The target is the siderophore-interacting protein C-terminal domain-containing protein from Herbaspirillum sp. CAH-3.

Target sequence: MSFMGPRGSLEVNRLQQPQLFGDETCLGLAAALVQAQPHAGAALIFEVDDIAQTSQVLQALGLRDAMVVRRLSGDVHLAQVSEAILRAALPDTDFILVGRAAAIQAIKRRLNGAGVSNRSIKAKAYWAAGKRGLD

Starting minibinder sequence: MEEEAKRIFKYVKELVSLGMGPDLLAQPGKAEAKIFLEDDDDDDDDFEVDEKALKAVAKAYEEVLKEARKRRQ

In silico complex, binder last:
Amino acid sequence: MSFMGPRGSLEVNRLQQPQLFGDETCLGLAAALVQAQPHAGAALIFEVDDIAQTSQVLQALGLRDAMVVRRLSGDVHLAQVSEAILRAALPDTDFILVGRAAAIQAIKRRLNGAGVSNRSIKAKAYWAAGKRGLD
Amino acid sequence: MEEEAKRIFKYVKELVSLGMGPDLLAQPGKAEAKIFLEDDDDDDDDFEVDEKALKAVAKAYEEVLKEARKRRQ
């Protein structure tokens, strides 16, 4: 028994799952990305100082599925972040890394070590913790 | 710049407390996403802090908050 339904032209290869890693500076960017592609299933991960307050904001933004990780001394939280990113990664994943410079660099290094091409990574550093450095 | 990042979060929290929905909260992010995603350059300064971008984002949230406060009055 066969029929031609109206299902039509779904482009099965158009499903992309962008992954955003960011922080408290990127909540609006995340909302904008989801609004632009509500069916893409964007994966969102945030490193933050206050999980409860950030989660309340994310819920109000309609981003309740986001993973929220507390920043820890020595950046020890970034191992958990990197594992989550790699576990969710697909061959066509585009990675968006925004916020704190040291976190971006650490995650990019982990992604490159796992074989992710720099062509699949977009990064922008907004700030760095503490002193600017010697130069 | 750490201060500027904290200021952005304070602005977002206040917008949420004023009952502003995701559309208004996403307005500063839409401009940033357009520049960030459409001007896709492979740039070797992805490690450098873009102080102008962060300040522009913070100012965009401040302007949205200012408008939202007016509506409350």
């Amino acid at each position: 028994m066969s029929f031609m339904g109206p299902r039509g032209s779904l482009e099965v290869n158009r499903l992309q799952q962008p992954q955003l890693f960011g922080d408290e500076t990127c909540l609006g960017l995340a909302a904008a990305l989801v609004q632009a592609q509500p069916h893409a299933g964007a994966a969102l991960i945030f490193e933050v100082d206050d999980i409860a307050q950030t989660s309340q904001v994310l819920q109000a933004l309609g981003l309740r599925d986001a993973m929220v990780v507390r920043r820890l001394s020595g950046d020890v939280h970034l191992a958990q972040v990197s594992e989550a990113i790699l576990r969710a990664a697909l061959p066509d994943t585009d990675f968006i890394l925004v916020g704190r410079a040291a976190a971006i660099q650490a995650i990019k290094r982990r992604l490159n070590g796992a074989g992710v091409s720099n062509r699949s990574i977009k990064a922008k550093a907004y700030w760095a913790a503490g002193k600017r450095g010697l130069d | 710049m750490e201060e500027e990042a904290k200021r952005i979060f304070k602005y977002v929290k206040e917008l949420v407390s004023l009952g502003m929905g995701p559309d208004l909260l996403a307005q500063p992010g839409k401009a940033e996403a357009k520049i960030f995603l459409e001007d896709d350059d492979d740039d070797d300064d992805d490690f450098e802090v873009d102080e102008k971008a962060l300040k522009a984002v913070a100012k965009a949230y401040e302007e949205v908050l200012k408008e939202a406060r007016k509506r409350r009055q």

Every structure and outcome described here is a computed prediction, not a laboratory measurement.

## Design 1

Applied to the starting binder, M1D, V12I, G29E and E48K are predicted to be severely detrimental to binding. All four original residues only graze the target, and the variant cannot be placed on it reliably, so contacts offer no explanation. One possibility is that glutamate crowds the space beside target G28, L29 and A32, where the binder's glycine needs little room. The starting binder remains the incumbent, the best design so far.

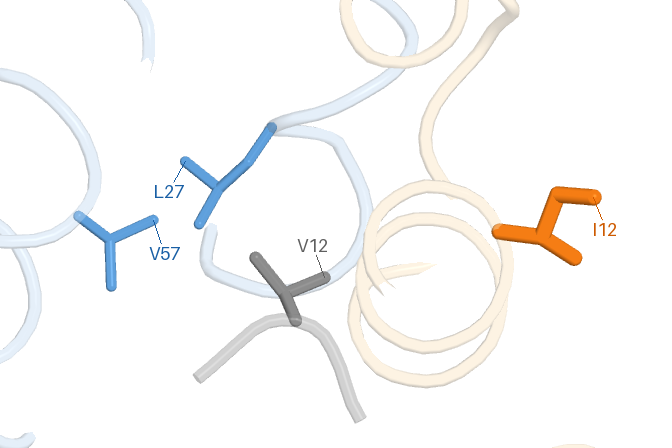
V12I near target L27 and V57, with the variant laid onto the starting pose, the old side chain gray, the new one orange and target residues blue. Each close-up shows one of several predicted models, with close polar atoms joined by dashes; the discussion ignores those that don't recur across predictions.

## Design 2

In silico, the E2I and V12F variant's affinity declines relative to the incumbent. Both mutations lie in helix 1. Isoleucine still rests on target W127 but loses the glutamate's contact with A129 and its hydrogen bond to the G130 backbone. Phenylalanine reaches target L27, G28, V57 and L61, yet binder A5, A26 and A53 each lose a contact, suggesting that the ring may be accommodated at a cost elsewhere. Neither mutation is kept.

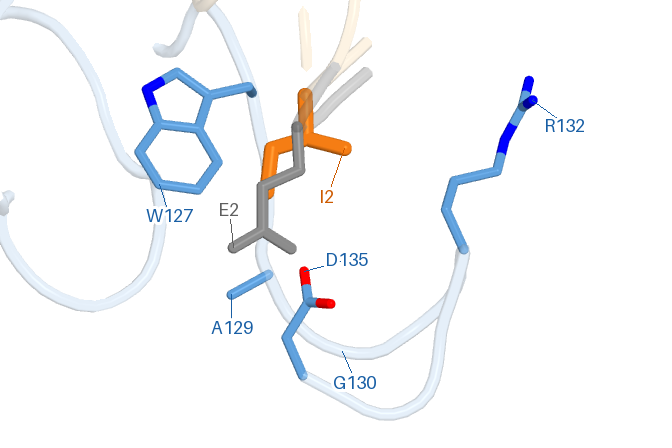
E2I beside target W127, A129 and G130.

## Design 3

Against the incumbent, E32Q, F36L, F47V and V57I are predicted to make a better binder. In helix 2, Q32 retains the hydrogen bond and packing with target Y126, adds contact with L29 and bonds to the T25 backbone, plausibly because an amide can donate hydrogen bonds where a carboxylate cannot. Binder L36 keeps only V98 of the target strand residues that phenylalanine covers.

In the long loop, V47 extends its predecessor's contact with target Q105 to A101, I104 and A125, while I57 in helix 3 settles against target Y126. No single mutation can be credited, and all four pass into the new incumbent.

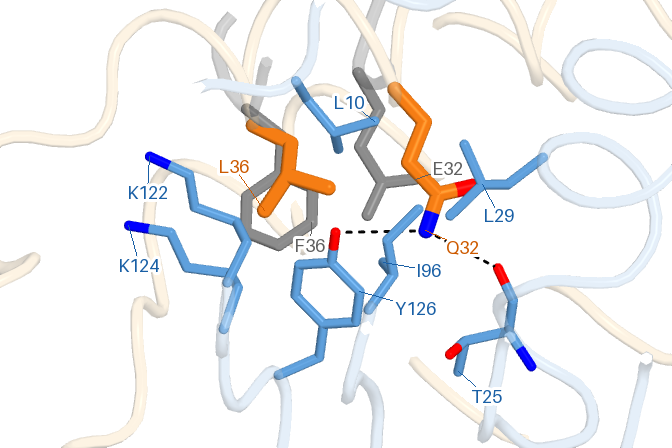
F36L and E32Q among target T25, L29, I96, K122, K124 and Y126.

## Design 4

Should D23E and D39S be adopted, the target is expected to be held about equally tightly. The longer acid in helix 2 gives up a hydrogen bond to target Q35, while the backbone of binder P22 gains one, perhaps in compensation. Loop position 39 only brushes the target as either aspartate or serine. The incumbent stands.

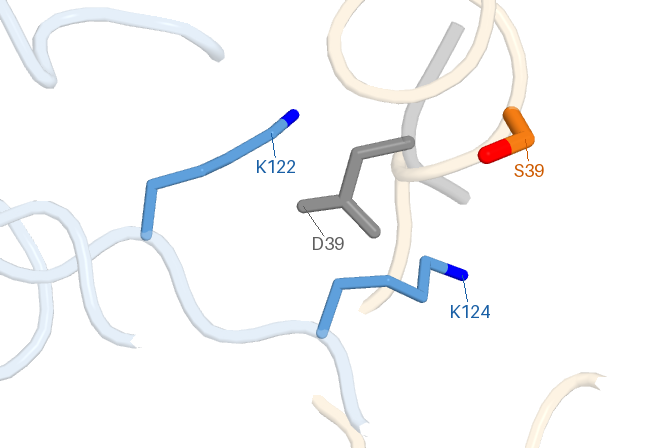
D39S near target K122 and K124.

## Design 5

Applied to the incumbent, P22A and I57V are predicted to be roughly neutral for binding. At the start of helix 2, alanine preserves the contact with target L61 and adds a backbone hydrogen bond to Q35. Valine, though shorter than isoleucine, still reaches target Y126. The smaller residues appear to do much the same work, and neither is carried forward.

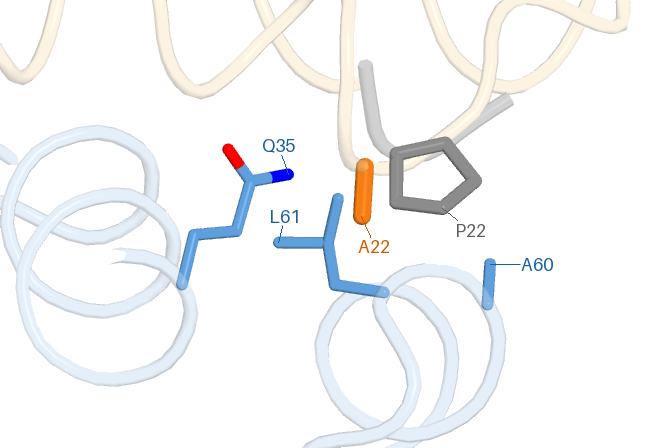
P22A beside target Q35, A60 and L61.

## Design 6

With I8S, A26V, D39Y and Y61N, computed affinity falls far below the incumbent's. Before mutation, binder I8 rests on target T25, binder A26 sits against target A31, and binder Y61 hydrogen-bonds to the target G28 backbone; position 39 is marginal. The variant has no dependable bound structure, so the cause is uncertain. Losing two large side chains while enlarging a close-fitting alanine could disturb both fold and interface. The set is discarded.

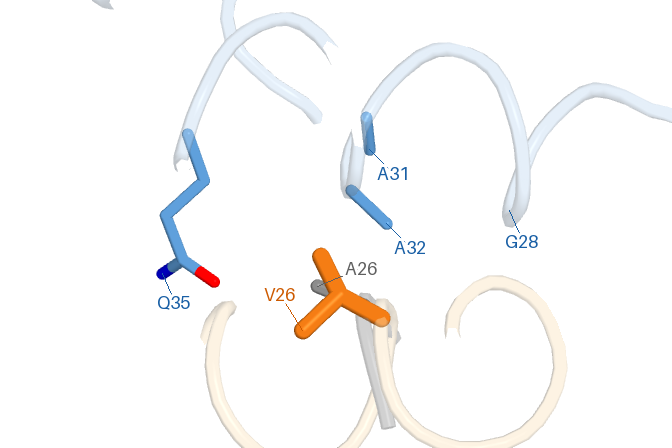
A26V with target G28, A31, A32 and Q35.

## Design 7

Against the incumbent, F9Y, L37M, V47A and A53L are predicted to yield a poorer binder. In helix 1, tyrosine trades packing on target Q53 and T54 for hydrogen bonds to T54, which may not repay the removal of water from its hydroxyl. Alanine at 47 loses target A101, I104 and A125, keeping only Q105. Methionine at 37 exchanges target L10 for V12 and I96, and leucine at 53 adds target K124. Lost packing is a plausible cause, and the incumbent is retained.

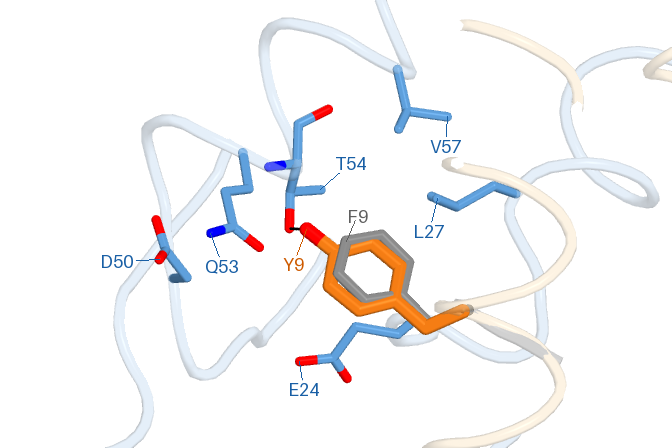
F9Y among target E24, L27, Q53 and T54.

## Design 8

Should Q32S and V49P be adopted, the target is expected to be held more weakly. Serine touches target L29 but makes neither of glutamine's hydrogen bonds, presumably being too short. Proline in the loop keeps target W127 and A128. Both positions lose target Y126, so the design withdraws from that ring at two points, and either loss could matter. Both mutations are dropped.

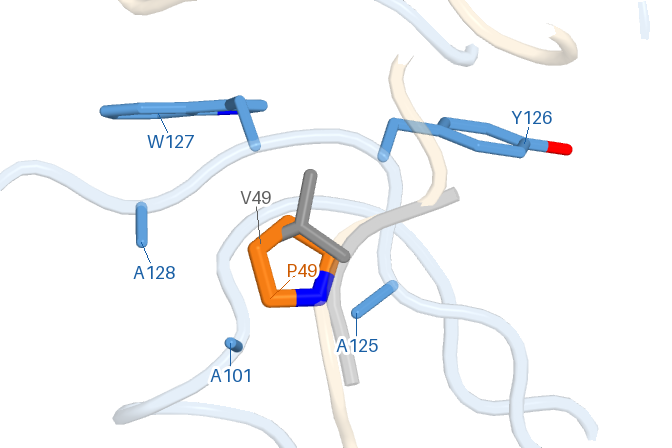
V49P beside target Y126, W127 and A128.

## Design 9

Applied to the incumbent, A26D and A53M are predicted to be detrimental to binding. Aspartate in helix 2 loses alanine's fit against target A31 and brings a charge toward a small nonpolar patch. Methionine in helix 3 keeps target Y126 and adds K124, but binder D50 loses its salt bridge to that lysine. The added contact may thus displace a more useful one. The incumbent stays.

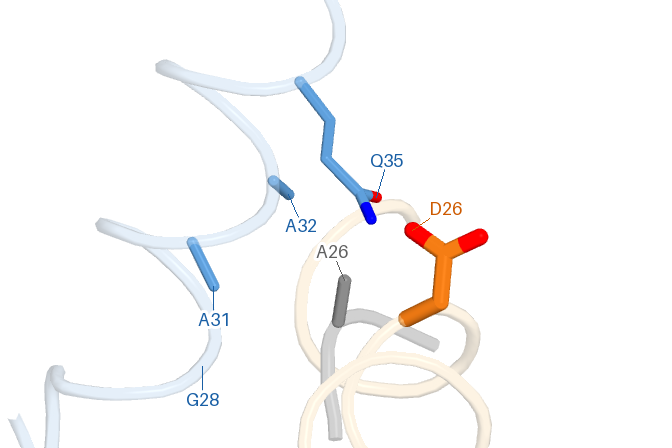
A26D near target G28, A31, A32 and Q35.

## Design 10

In silico, the variant carrying P22A, L36F, V47D and I57V has lower affinity than the incumbent. Phenylalanine regains its broad contact with the target strands, whereas aspartate keeps only target Q105 and leaves the nonpolar A101, I104 and A125. Because P22A with I57V is neutral in Design 5, suspicion falls on the other two mutations. A charge facing a hydrophobic patch is the likelier fault, though it is not tested alone. Nothing is carried forward.

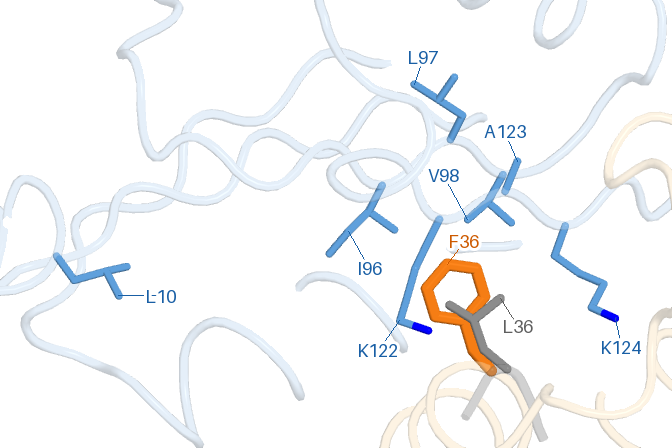
L36F against target I96, V98, K122, A123 and K124.

## Design 11

Against the incumbent, the loop mutations D41G and V49M are predicted to leave binding essentially unchanged. Glycine removes only a glancing contact with target K124. Methionine keeps valine's hold on target Y126, W127 and A128 and adds A125, suggesting that this site accepts a longer hydrophobic chain without needing one. The incumbent is retained.

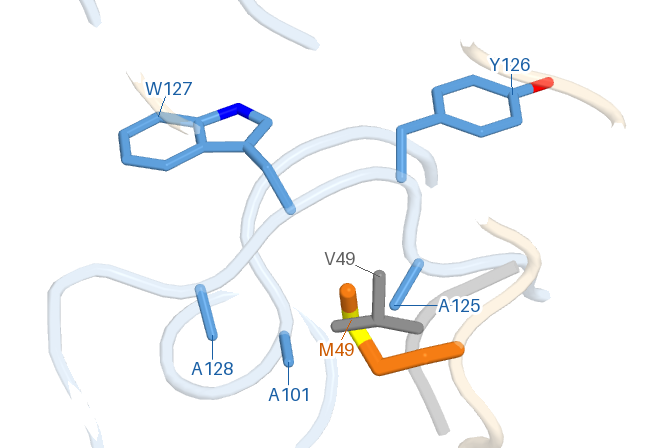
V49M alongside target A125, Y126, W127 and A128.

## Design 12

Should G21P and E38T be adopted, the target is expected to be held more tightly. The contacts do not explain this: neither position engages the target steadily before or after, and contacts with target Q35, L61 and A101 are lost elsewhere. Proline may stiffen the turn into helix 2, and threonine may ease repulsion beside the binder's run of aspartates. The pair enters the new incumbent.

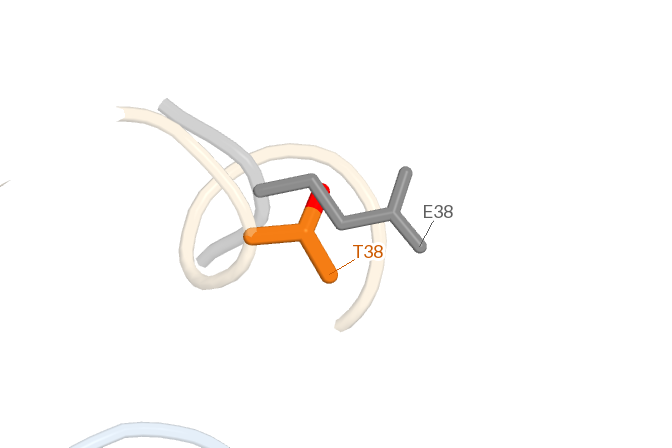
E38T, with no target residue near enough to draw.

## Design 13

Applied to this incumbent, E2S and F9W are predicted to be about neutral for binding. Serine largely releases target W127. Tryptophan covers the same target residues as phenylalanine and adds V57, but binder K13 loses its hydrogen bond to target Q53. Gains and losses along helix 1 may cancel, and neither mutation is kept.

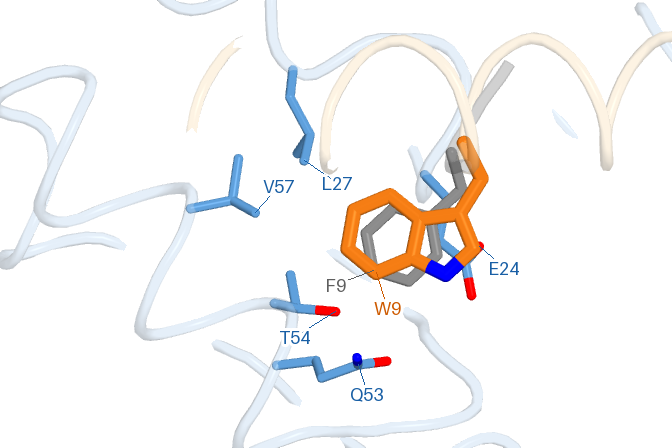
F9W among target E24, L27, Q53, T54 and V57.

## Design 14

With L25F and D42E, modelled affinity declines relative to the incumbent. Phenylalanine in helix 2 meets target L61 just as leucine does, finding no new partner for its bulk. In the loop, glutamate loses aspartate's faint contacts with target N118, R119 and I121. These small differences do not clearly account for the decline. The incumbent stands.

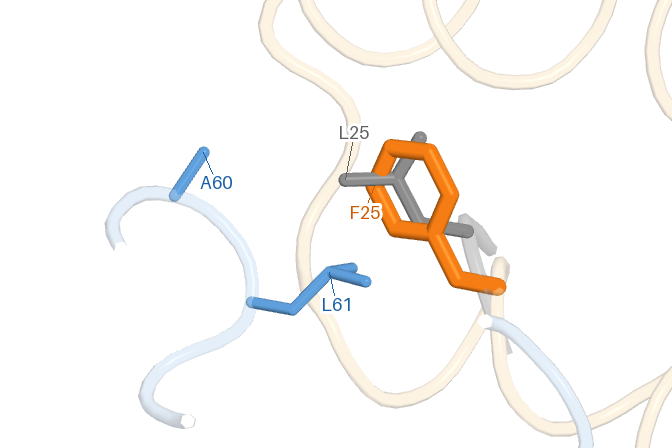
L25F beside target A60 and L61.

## Design 15

Against the incumbent, P22A and A58L are predicted to produce a better binder. Position 22 only skims the target in either form, and position 58, in helix 3, makes no lasting contact. Elsewhere, binder V47 regains target A101, while binder Y61 loses its bond to target G28. The benefit may be indirect, perhaps through packing among the binder's own helices. P22A brings no gain in earlier combinations, which hints at leucine's role without isolating it. Both join the incumbent.

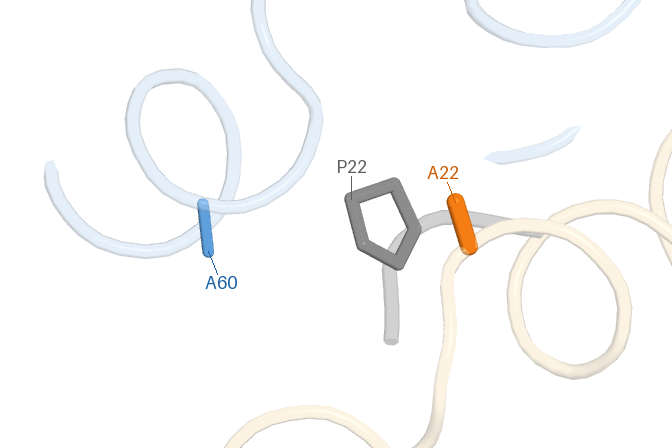
P22A near target A60.

## Design 16

Should F9W and V49P be adopted, the predicted hold on the target is weaker. Tryptophan again adds target V57 while the bond between binder K13 and target Q53 disappears. Proline again loses target Y126, and may also constrain the loop next to binder D50. Since F9W is tolerated in Design 13 and V49P accompanies the decline in Design 8, proline is the stronger suspect. The pair is set aside.

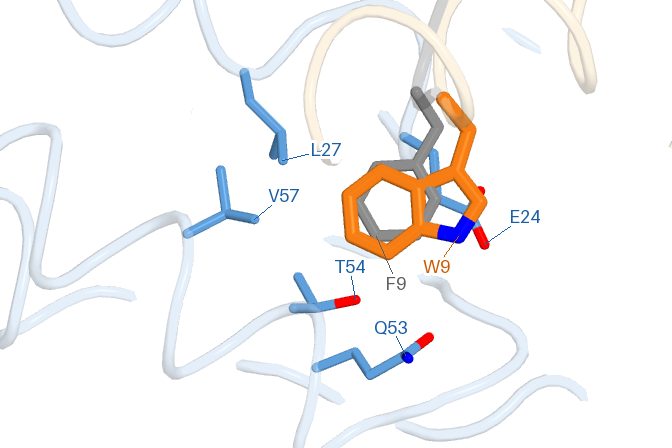
F9W with target E24, L27, Q53, T54 and V57.

## Design 17

Applied to the incumbent, M1L, K13M, Q32V and L54A are predicted to be severely detrimental to binding. Leucine preserves the N-terminal contact with target W127, and alanine in helix 3 lies against target Y126. Methionine touches target Q53 without lysine's hydrogen bond, and valine touches target Y126 without glutamine's bonds to it and to T25. Nonpolar contact seems a poor substitute for these polar links, although the blame cannot be apportioned. None of the four is kept.

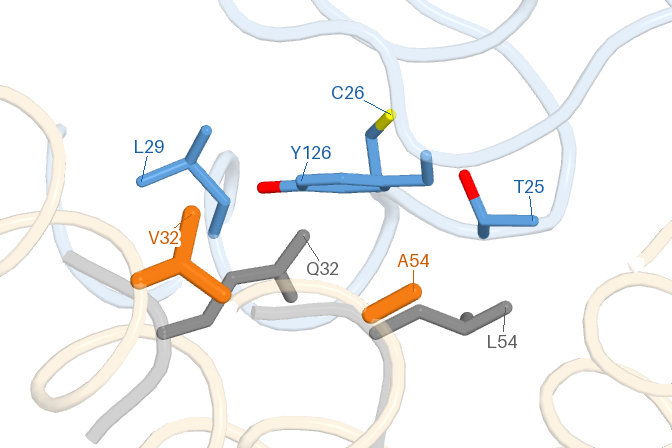
Q32V and L54A around target T25, C26, L29 and Y126.

## Design 18

In silico, the F9W and V16A variant's affinity is on par with the incumbent's. Tryptophan gains target V57 but leaves L27, and binder K13 once more loses its hydrogen bond. Farther along helix 1, alanine contacts target V57 in place of A60, which binder P21 now covers. Contacts appear to be redistributed without net benefit, so the incumbent remains.

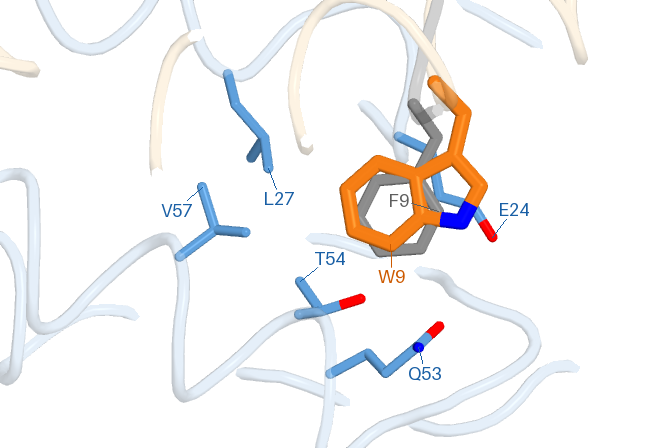
F9W beside target L27, Q53, T54 and V57.

## What this target wants from a binder

The best binder overall is Design 15, predicted to bind far better than the start. It carries G21P, P22A, E32Q, F36L, E38T, F47V, V57I and A58L.

Final sequence: MEEEAKRIFKYVKELVSLGMPADLLAQPGKAQAKILLTDDDDDDDDVEVDEKALKAILKAYEEVLKEARKRRQ

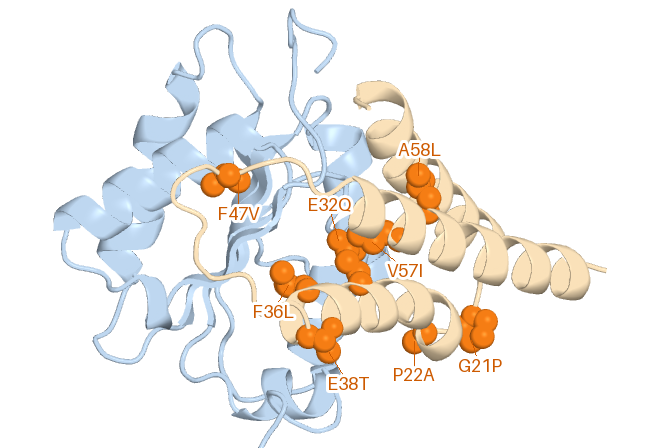
The final complex, with the target pale blue, the binder pale orange and side chains that differ from the start as orange spheres.

The predictions favor a binder that surrounds target Y126, with a glutamine at 32 bonding to that tyrosine and to the target T25 backbone, and nonpolar side chains at 49, 53 and 57. They favor a compact hydrophobic residue at 47 for target A101 and I104, and leucine suffices at 36 against the target strands. Binder D50 ties the loop to target K124 and A125. In helix 1, phenylalanine at 9 covers target E24, L27, Q53 and T54, with tryptophan tolerated, and binder K13 bonds to target Q53. Positions with little or no target contact also appear to matter.

Because the mutations come in groups, the cautions are inferences. The predictions favor avoiding aspartate at 26 or 47, alanine at 47, proline at 49, bulky residues at 53, and side chains at 32 that give up glutamine's hydrogen bonds.